The target was a relaxase, with the sequence: MKKNEKFDRVRYVRNLEKFANSASSALKREDYDEKLFQERMLKNAQNFNKTPAVVLNSSYTKELENFVNACLDFKFSKNELLTKANNLDKLKKQQSYKKDKHKNKFKEENYD

The starting minibinder had the sequence: SEELRQRLIAMAKKKLREIMKEYGLDPEGVKITVDVIPVTGETIWVVARVVGPGYKITLVAKYHVDTGEVDYKHRLDPNPGEENQ

Computed backbone of the complex, before any changes:
């Protein structure tokens, strides 16, 4: 595989995080509407057409993929999705804490 | 791969036309749009849409990369452009 795989991984994770942040904001709106949410998620997912998917290995990035898939699945309620978003935030904090103990270098740049 | 992408597009169009027939809707003369979204290493999401007189259908196909299995879900909505309200 090419040496650009690390760059592709960073872009892919960044796109997943942008999607997840937009989804979390939409879920928290007072005027939340399931149909409009689903349409927004499908529209936002088109941004992944520009970025190759890459295998992800950490607990946080795997749960990030899981959350993005759940937002596109149409079978989860608002509260179920918010619970998944909260678990994702917990894993992100745990990952950042571990990285700080190691070197504080690449993990801070995490590219989102 | 481009070959897989084209297969998934054809698959989604065929499935959407089948769904249209199940609802008693005419699958001919309609424009079906398809987006192939390789979101994760495990899945590819294929979204096919059709808009017709008084209706629209969104089909979502979740393609599992490791097994080749496909899970389909769809939603039939009224097309409120004729709702007049």
């Amino acid at each position: 595989m090419k040496k650009n795989e690390k760059f592709d991984r960073v872009r892919y994770v960044r796109n997943l995080e942008k999607f997840a942040n937009s989804a979390s904001s939409a879920l928290k709106r007072e005027d939340y509407d399931e149909k409009l949410f689903q349409e927004r998620m499908l529209k936002n997912a088109q941004n992944f057409n520009k970025t190759p998917a890459v295998v992800l290995n950490s607990s946080y990035t795997k749960e990030l993929e899981n959350f993005v898939n759940a937002c596109l699945d149409f079978k989860f309620s608002k509260n179920e999705l918010l619970t998944k978003a909260n678990n994702l935030d917990k894993l992100k904090k745990q990952q950042s804490y571990k990285k700080d103990k190691h070197k504080n270098k690449f993990k801070e740049e995490n590219y989102d | 791969s481009e070959e897989l992408r084209q297969r998934l597009i054809a698959m989604a169009k065929k499935k959407l036309r089948e769904i249209m027939k199940e609802y008693g809707l005419d699958p001919e003369g309609v424009k079906i749009t398809v987006d192939v979204i390789p979101v994760t290493g495990e899945t590819i999401w294929v979204v096919a849409r059709v808009v017709g007189p008084g209706y629209k259908i969104t089909l979502v196909a979740k393609y599992h990369v490791d097994t080749g299995e496909v899970d389909y879900k769809h939603r039939l909505d009224p097309n409120p452009g004729e709702e007049n309200q």

However plausible they appear, all structures and binding effects described here were computed, not measured.

The first variant, T40E in the binder's first strand, was predicted to bind worse than the starting design, which served as the baseline. The swap put a longer, charged side chain in place of a small polar one, but neither design could be placed reliably on the target, so no contact explained the result.

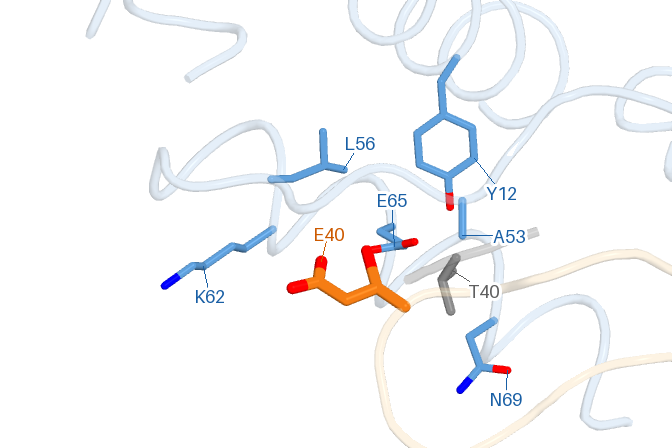
T40E near target Y12, K62, E65 and N69, with the old side chain in gray, the new one in orange and target residues in blue. Only one of the repeated predictions is pictured each time, with dashes for its possible hydrogen bonds; only those that persist from model to model count as bonds in the text.

With D35Q, in the same strand, predicted affinity stayed about level. Exchanging the acid for a neutral amide left the binding mode unresolved, and the swap was not kept.

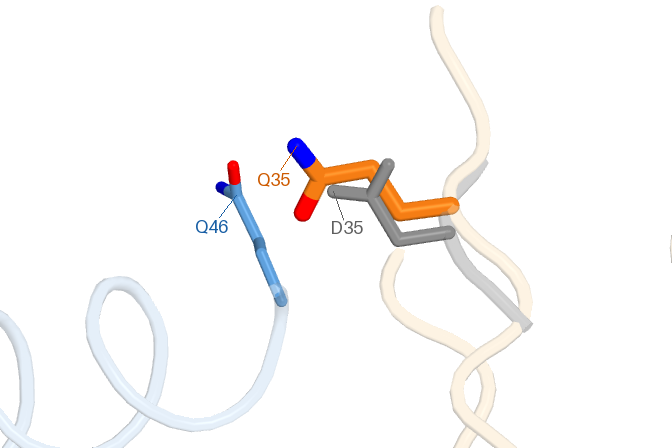
D35Q beside target Q46.

R75E, in the fourth strand, made computed binding go down. The charge reversal may have been responsible, although there was no dependable complex in which to examine it.

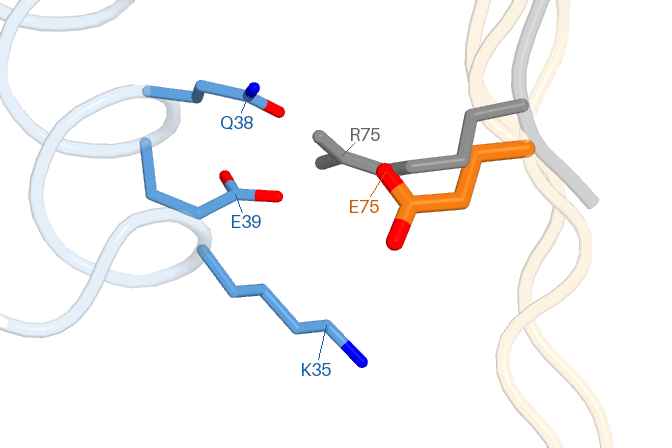
R75E with target K35, Q38 and E39.

The second-strand swap W45N weakened the modelled interaction. A large aromatic surface gave way to a small amide, but the binder's placement was uncertain both before and after.

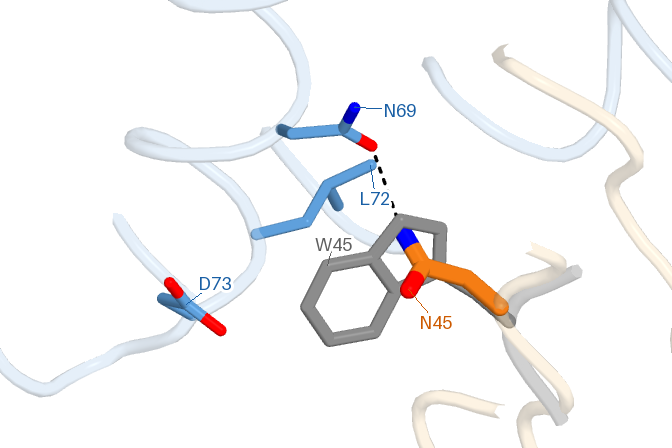
W45N with target N69, L72 and D73.

D35E+E69A+Y72F+K73N increased predicted affinity and became the baseline. The binder now adopted a defined position, with E35 hydrogen-bonding to target Q46 and N73, in the fourth strand, resting against target F74. Binder A69 and F72, also in the fourth strand, made no consistent contact. Because the swaps arrived together, none could be credited individually.

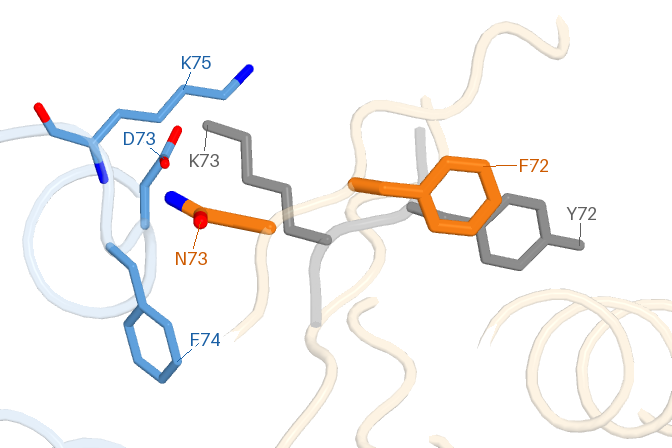
K73N and Y72F near target D73, F74 and K75.

On this background, R75Y was predicted to diminish binding. The arginine had formed a hydrogen bond to target Q38 and a salt bridge to target E39 while lying against target F74. With tyrosine the defined arrangement disappeared, plausibly because a neutral ring could not replace the charge pairing.

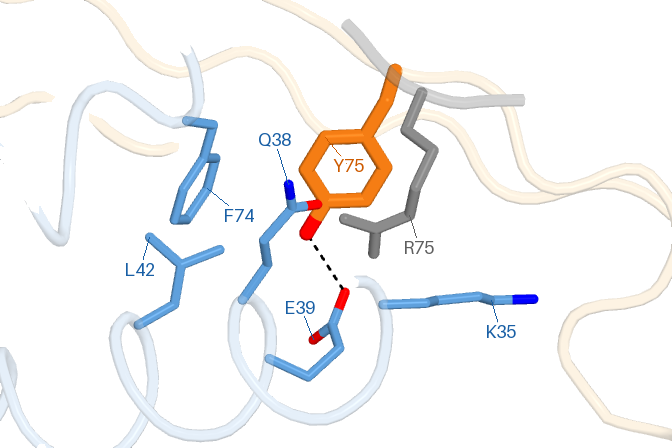
R75Y among target Q38, E39, L42 and F74.

Computed binding fell sharply with I37L+W45H+N73W+R75E. In the baseline, binder I37 in the first strand touched target A45 and Q46, while binder W45 hydrogen-bonded to target N69 and lay across target N69, L72 and D73. The variant, which had no reliable placement, altered both residues, added bulk beside target F74 and put an acid where arginine had paired with target E39. Any of these changes could have contributed.

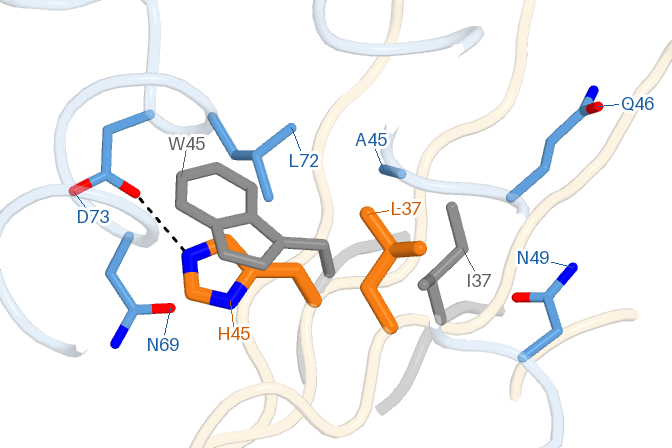
W45H and I37L with target A45, Q46, N69, L72 and D73.

V51A, in the second strand, was predicted to bind better and was carried forward. Neither valine nor alanine made a steady contact with the target, so the contacts did not explain the gain. An adjustment of the binder's own packing was one possibility.

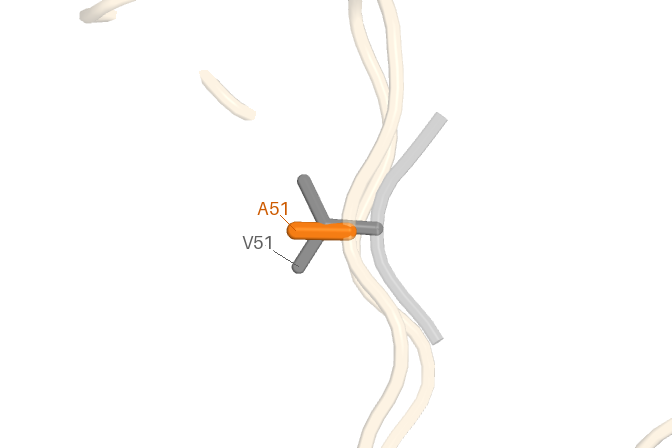
V51A, with no target residue close enough to be drawn.

For V36T+R49H+T58S+N73Y, predicted affinity decreased greatly. Binder R49, in the second strand, had supplied another salt bridge to target E39, which a shorter, mostly neutral histidine would be unlikely to maintain. Binder V36 had only grazed target N49, T58 in the third strand had brushed target E39, L42 and F74, and N73 had leaned on target F74. The complex became ill-defined, and the share of each swap remained unknown.

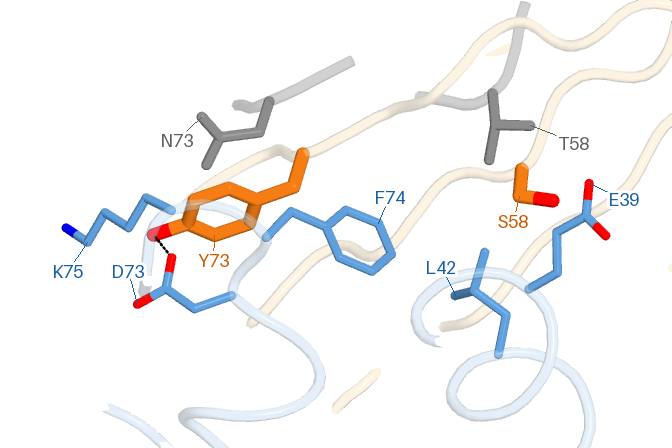
N73Y and T58S with target E39, L42, D73 and F74.

The modelled interaction became much weaker with I37V+V39L+E42Y+V60F. Beforehand, binder I37 met target A45, and binder V39 nestled against target F48 and L72 while its backbone hydrogen-bonded to target Y12. Binder V60, in the third strand, met target L42 and F74, whereas the loop residue E42 had no regular partner. No convincing complex remained, which suggested that the nonpolar contacts might depend on size and shape as well as hydrophobicity.

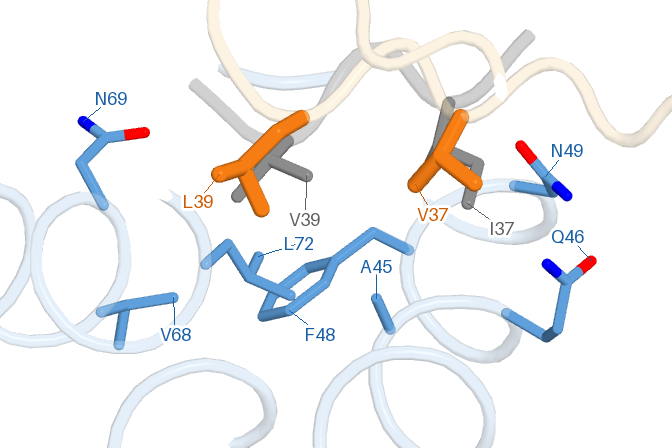
V39L and I37V with target A45, Q46, F48 and L72.

T40E, tried again on the current baseline, was predicted to bind far worse. The threonine sat against target E65, and with glutamate the binder no longer settled in a clear position. Repulsion between the acids or a poor fit of the longer side chain could account for this.

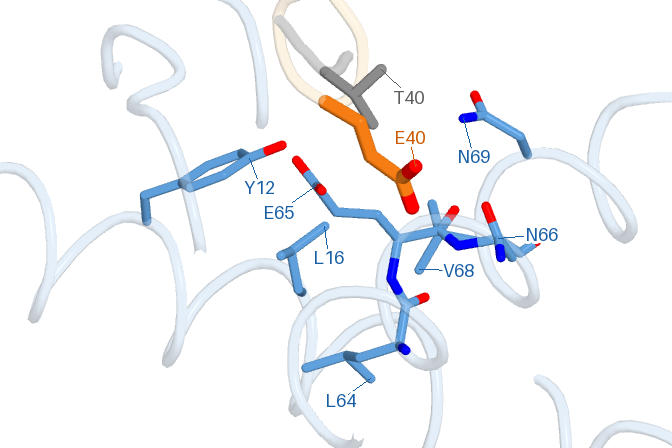
T40E laid onto the earlier design's pose, near target Y12, E65, V68 and N69.

R75K caused a large drop in computed binding. Lysine preserved the positive charge, yet the arrangement in which arginine engaged target Q38, E39 and F74 was no longer reliably recovered. Charge alone therefore seemed insufficient, and the reach and multiple hydrogen-bond donors of the flat guanidinium group probably mattered.

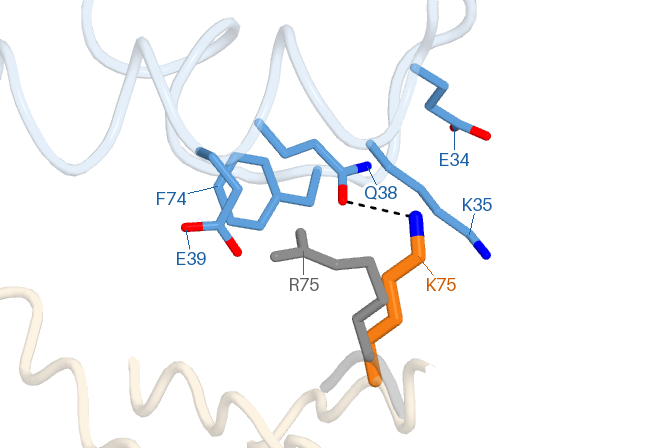
R75K with target K35, Q38, E39 and F74.

With R75I, predicted affinity also decreased steeply, and the binding mode became uncertain. Isoleucine might offer nonpolar surface to target F74, but it could reproduce neither the hydrogen bond to target Q38 nor the salt bridge to target E39.

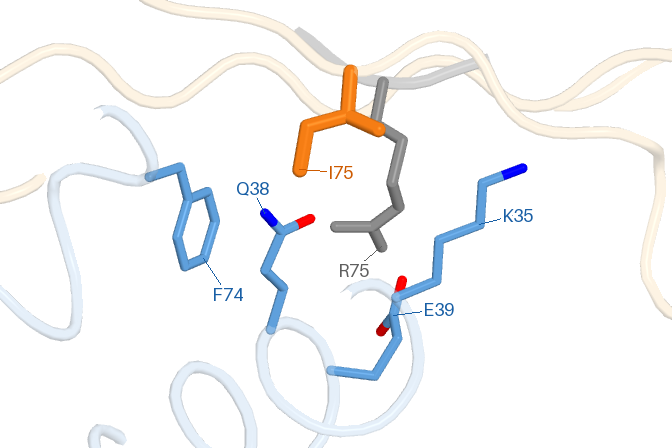
R75I beside target Q38, E39 and F74.

G41A, in the loop after the first strand, was predicted to boost binding greatly and gave the new baseline. Glycine had only skimmed target Y12, A53 and E65, whereas alanine settled against target V55. The methyl group probably provided a useful hydrophobic contact and may also have stiffened the loop. The gain came even though binder E42 now lay near the like-charged target E65 and binder N73 lost its packing against target F74.

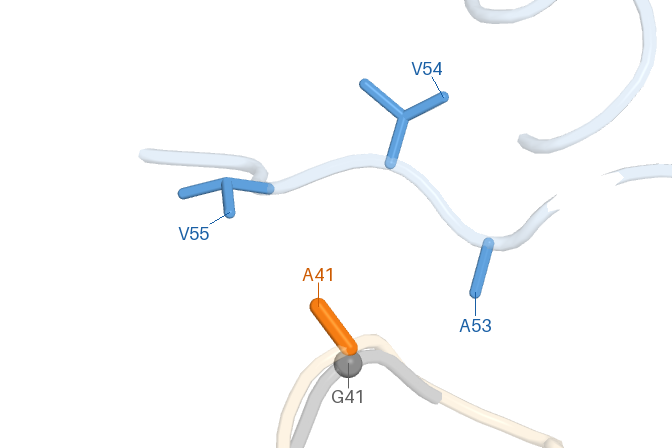
G41A beside target A53, V54 and V55.

T43D+R49G+K62E+R75I made the modelled interaction far weaker, leaving no trustworthy placement. Both arginines that had paired with target E39 were removed. In addition, binder T43 and K62, which touched target N69 from the second and third strands, became acids. The more negative face presumably suited this acid-bearing part of the target poorly, although R75I alone had been enough for a large loss on the previous baseline.

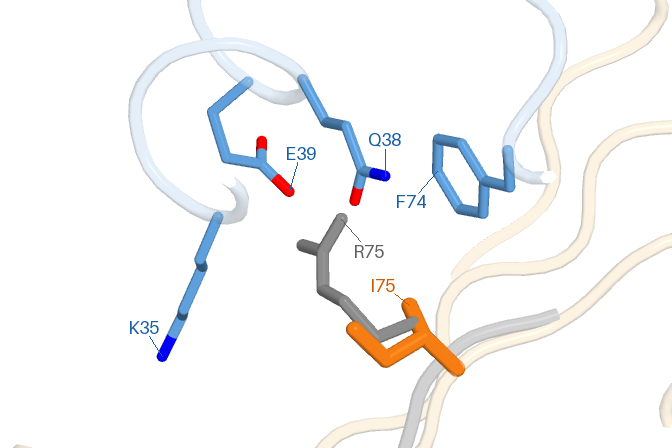
R75I laid onto the earlier design's pose, with target K35, Q38, E39 and F74.

A41W left computed binding essentially unchanged, and alanine was retained. Tryptophan contacted target V55 just as alanine had, suggesting that the site had room for a large side chain but gained little from it.

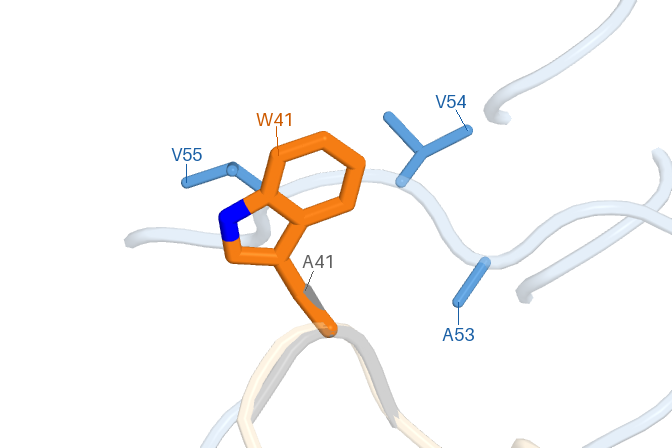
A41W beside target A53, V54 and V55.

The variant T40I was predicted to bind much worse. Isoleucine kept the contact with target E65 and added one with target N69, and binder R75 gained packing against target Q38. However, packing was lost between binder E35 and target Q46, and between binder A41 and target V55. Taken with T40E, this suggested that side chains larger than threonine, whether charged or nonpolar, disturbed the seating of the strand and its adjoining loop.

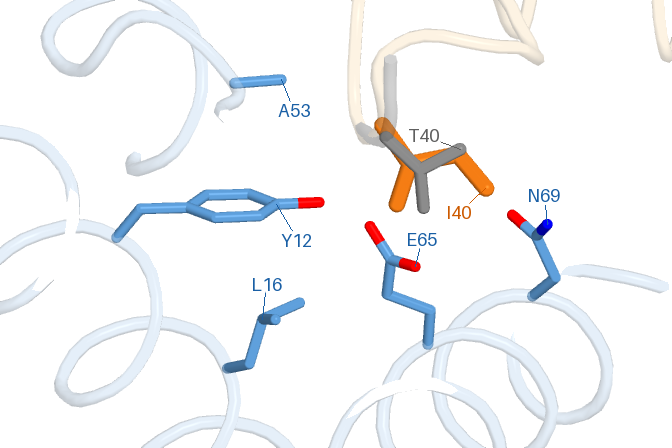
T40I among target Y12, L16, A53, E65 and N69.

The best design overall carried D35E+G41A+V51A+E69A+Y72F+K73N and was predicted to bind far better than the start, with a confidently modelled interface. Its sequence was: SEELRQRLIAMAKKKLREIMKEYGLDPEGVKITVEVIPVTAETIWVVARVAGPGYKITLVAKYHVDTGAVDFNHRLDPNPGEENQ

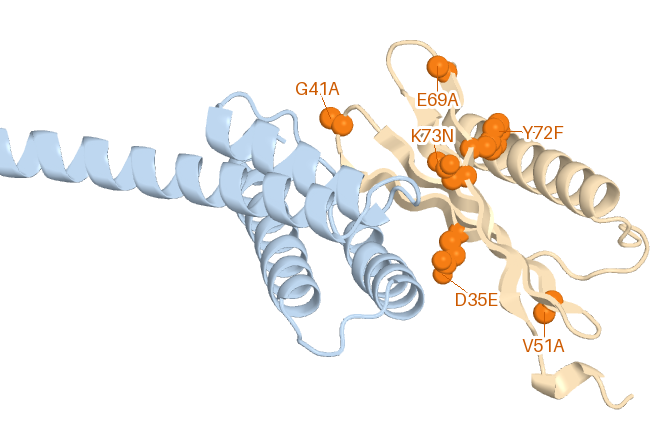
The whole final complex, with the target in pale blue, the binder in pale orange and side chains that differ from the start as orange spheres.

Taken together, the predictions favored a binder that laid its strands across the target's helices and met target E39 with arginines. The evidence was clearest for binder R75, which also engaged target Q38 and F74, and which glutamate, tyrosine, isoleucine and even lysine all failed to replace. Binder R49 shared the acid but was changed only alongside other residues. The predictions also favored a small polar threonine at binder position 40, against target E65, and a side chain at position 41 to reach target V55, for which alanine sufficed.

The remaining preferences were less well isolated. In the favored design, binder I37, V39, V47 and V60 covered target A45, F48, L72, L42 and F74 with aliphatic side chains, and binder W45 combined broad packing with a hydrogen bond to target N69. Binder E35 and N73 added hydrogen bonds to target Q46 and D73, respectively, while alanine was preferred to valine at binder position 51 without any steady target contact. The predictions argued against removing the arginines, shrinking W45, enlarging T40 or leaving glycine at position 41, and, more tentatively, against reshaping several nonpolar contacts at once or adding acids around target N69.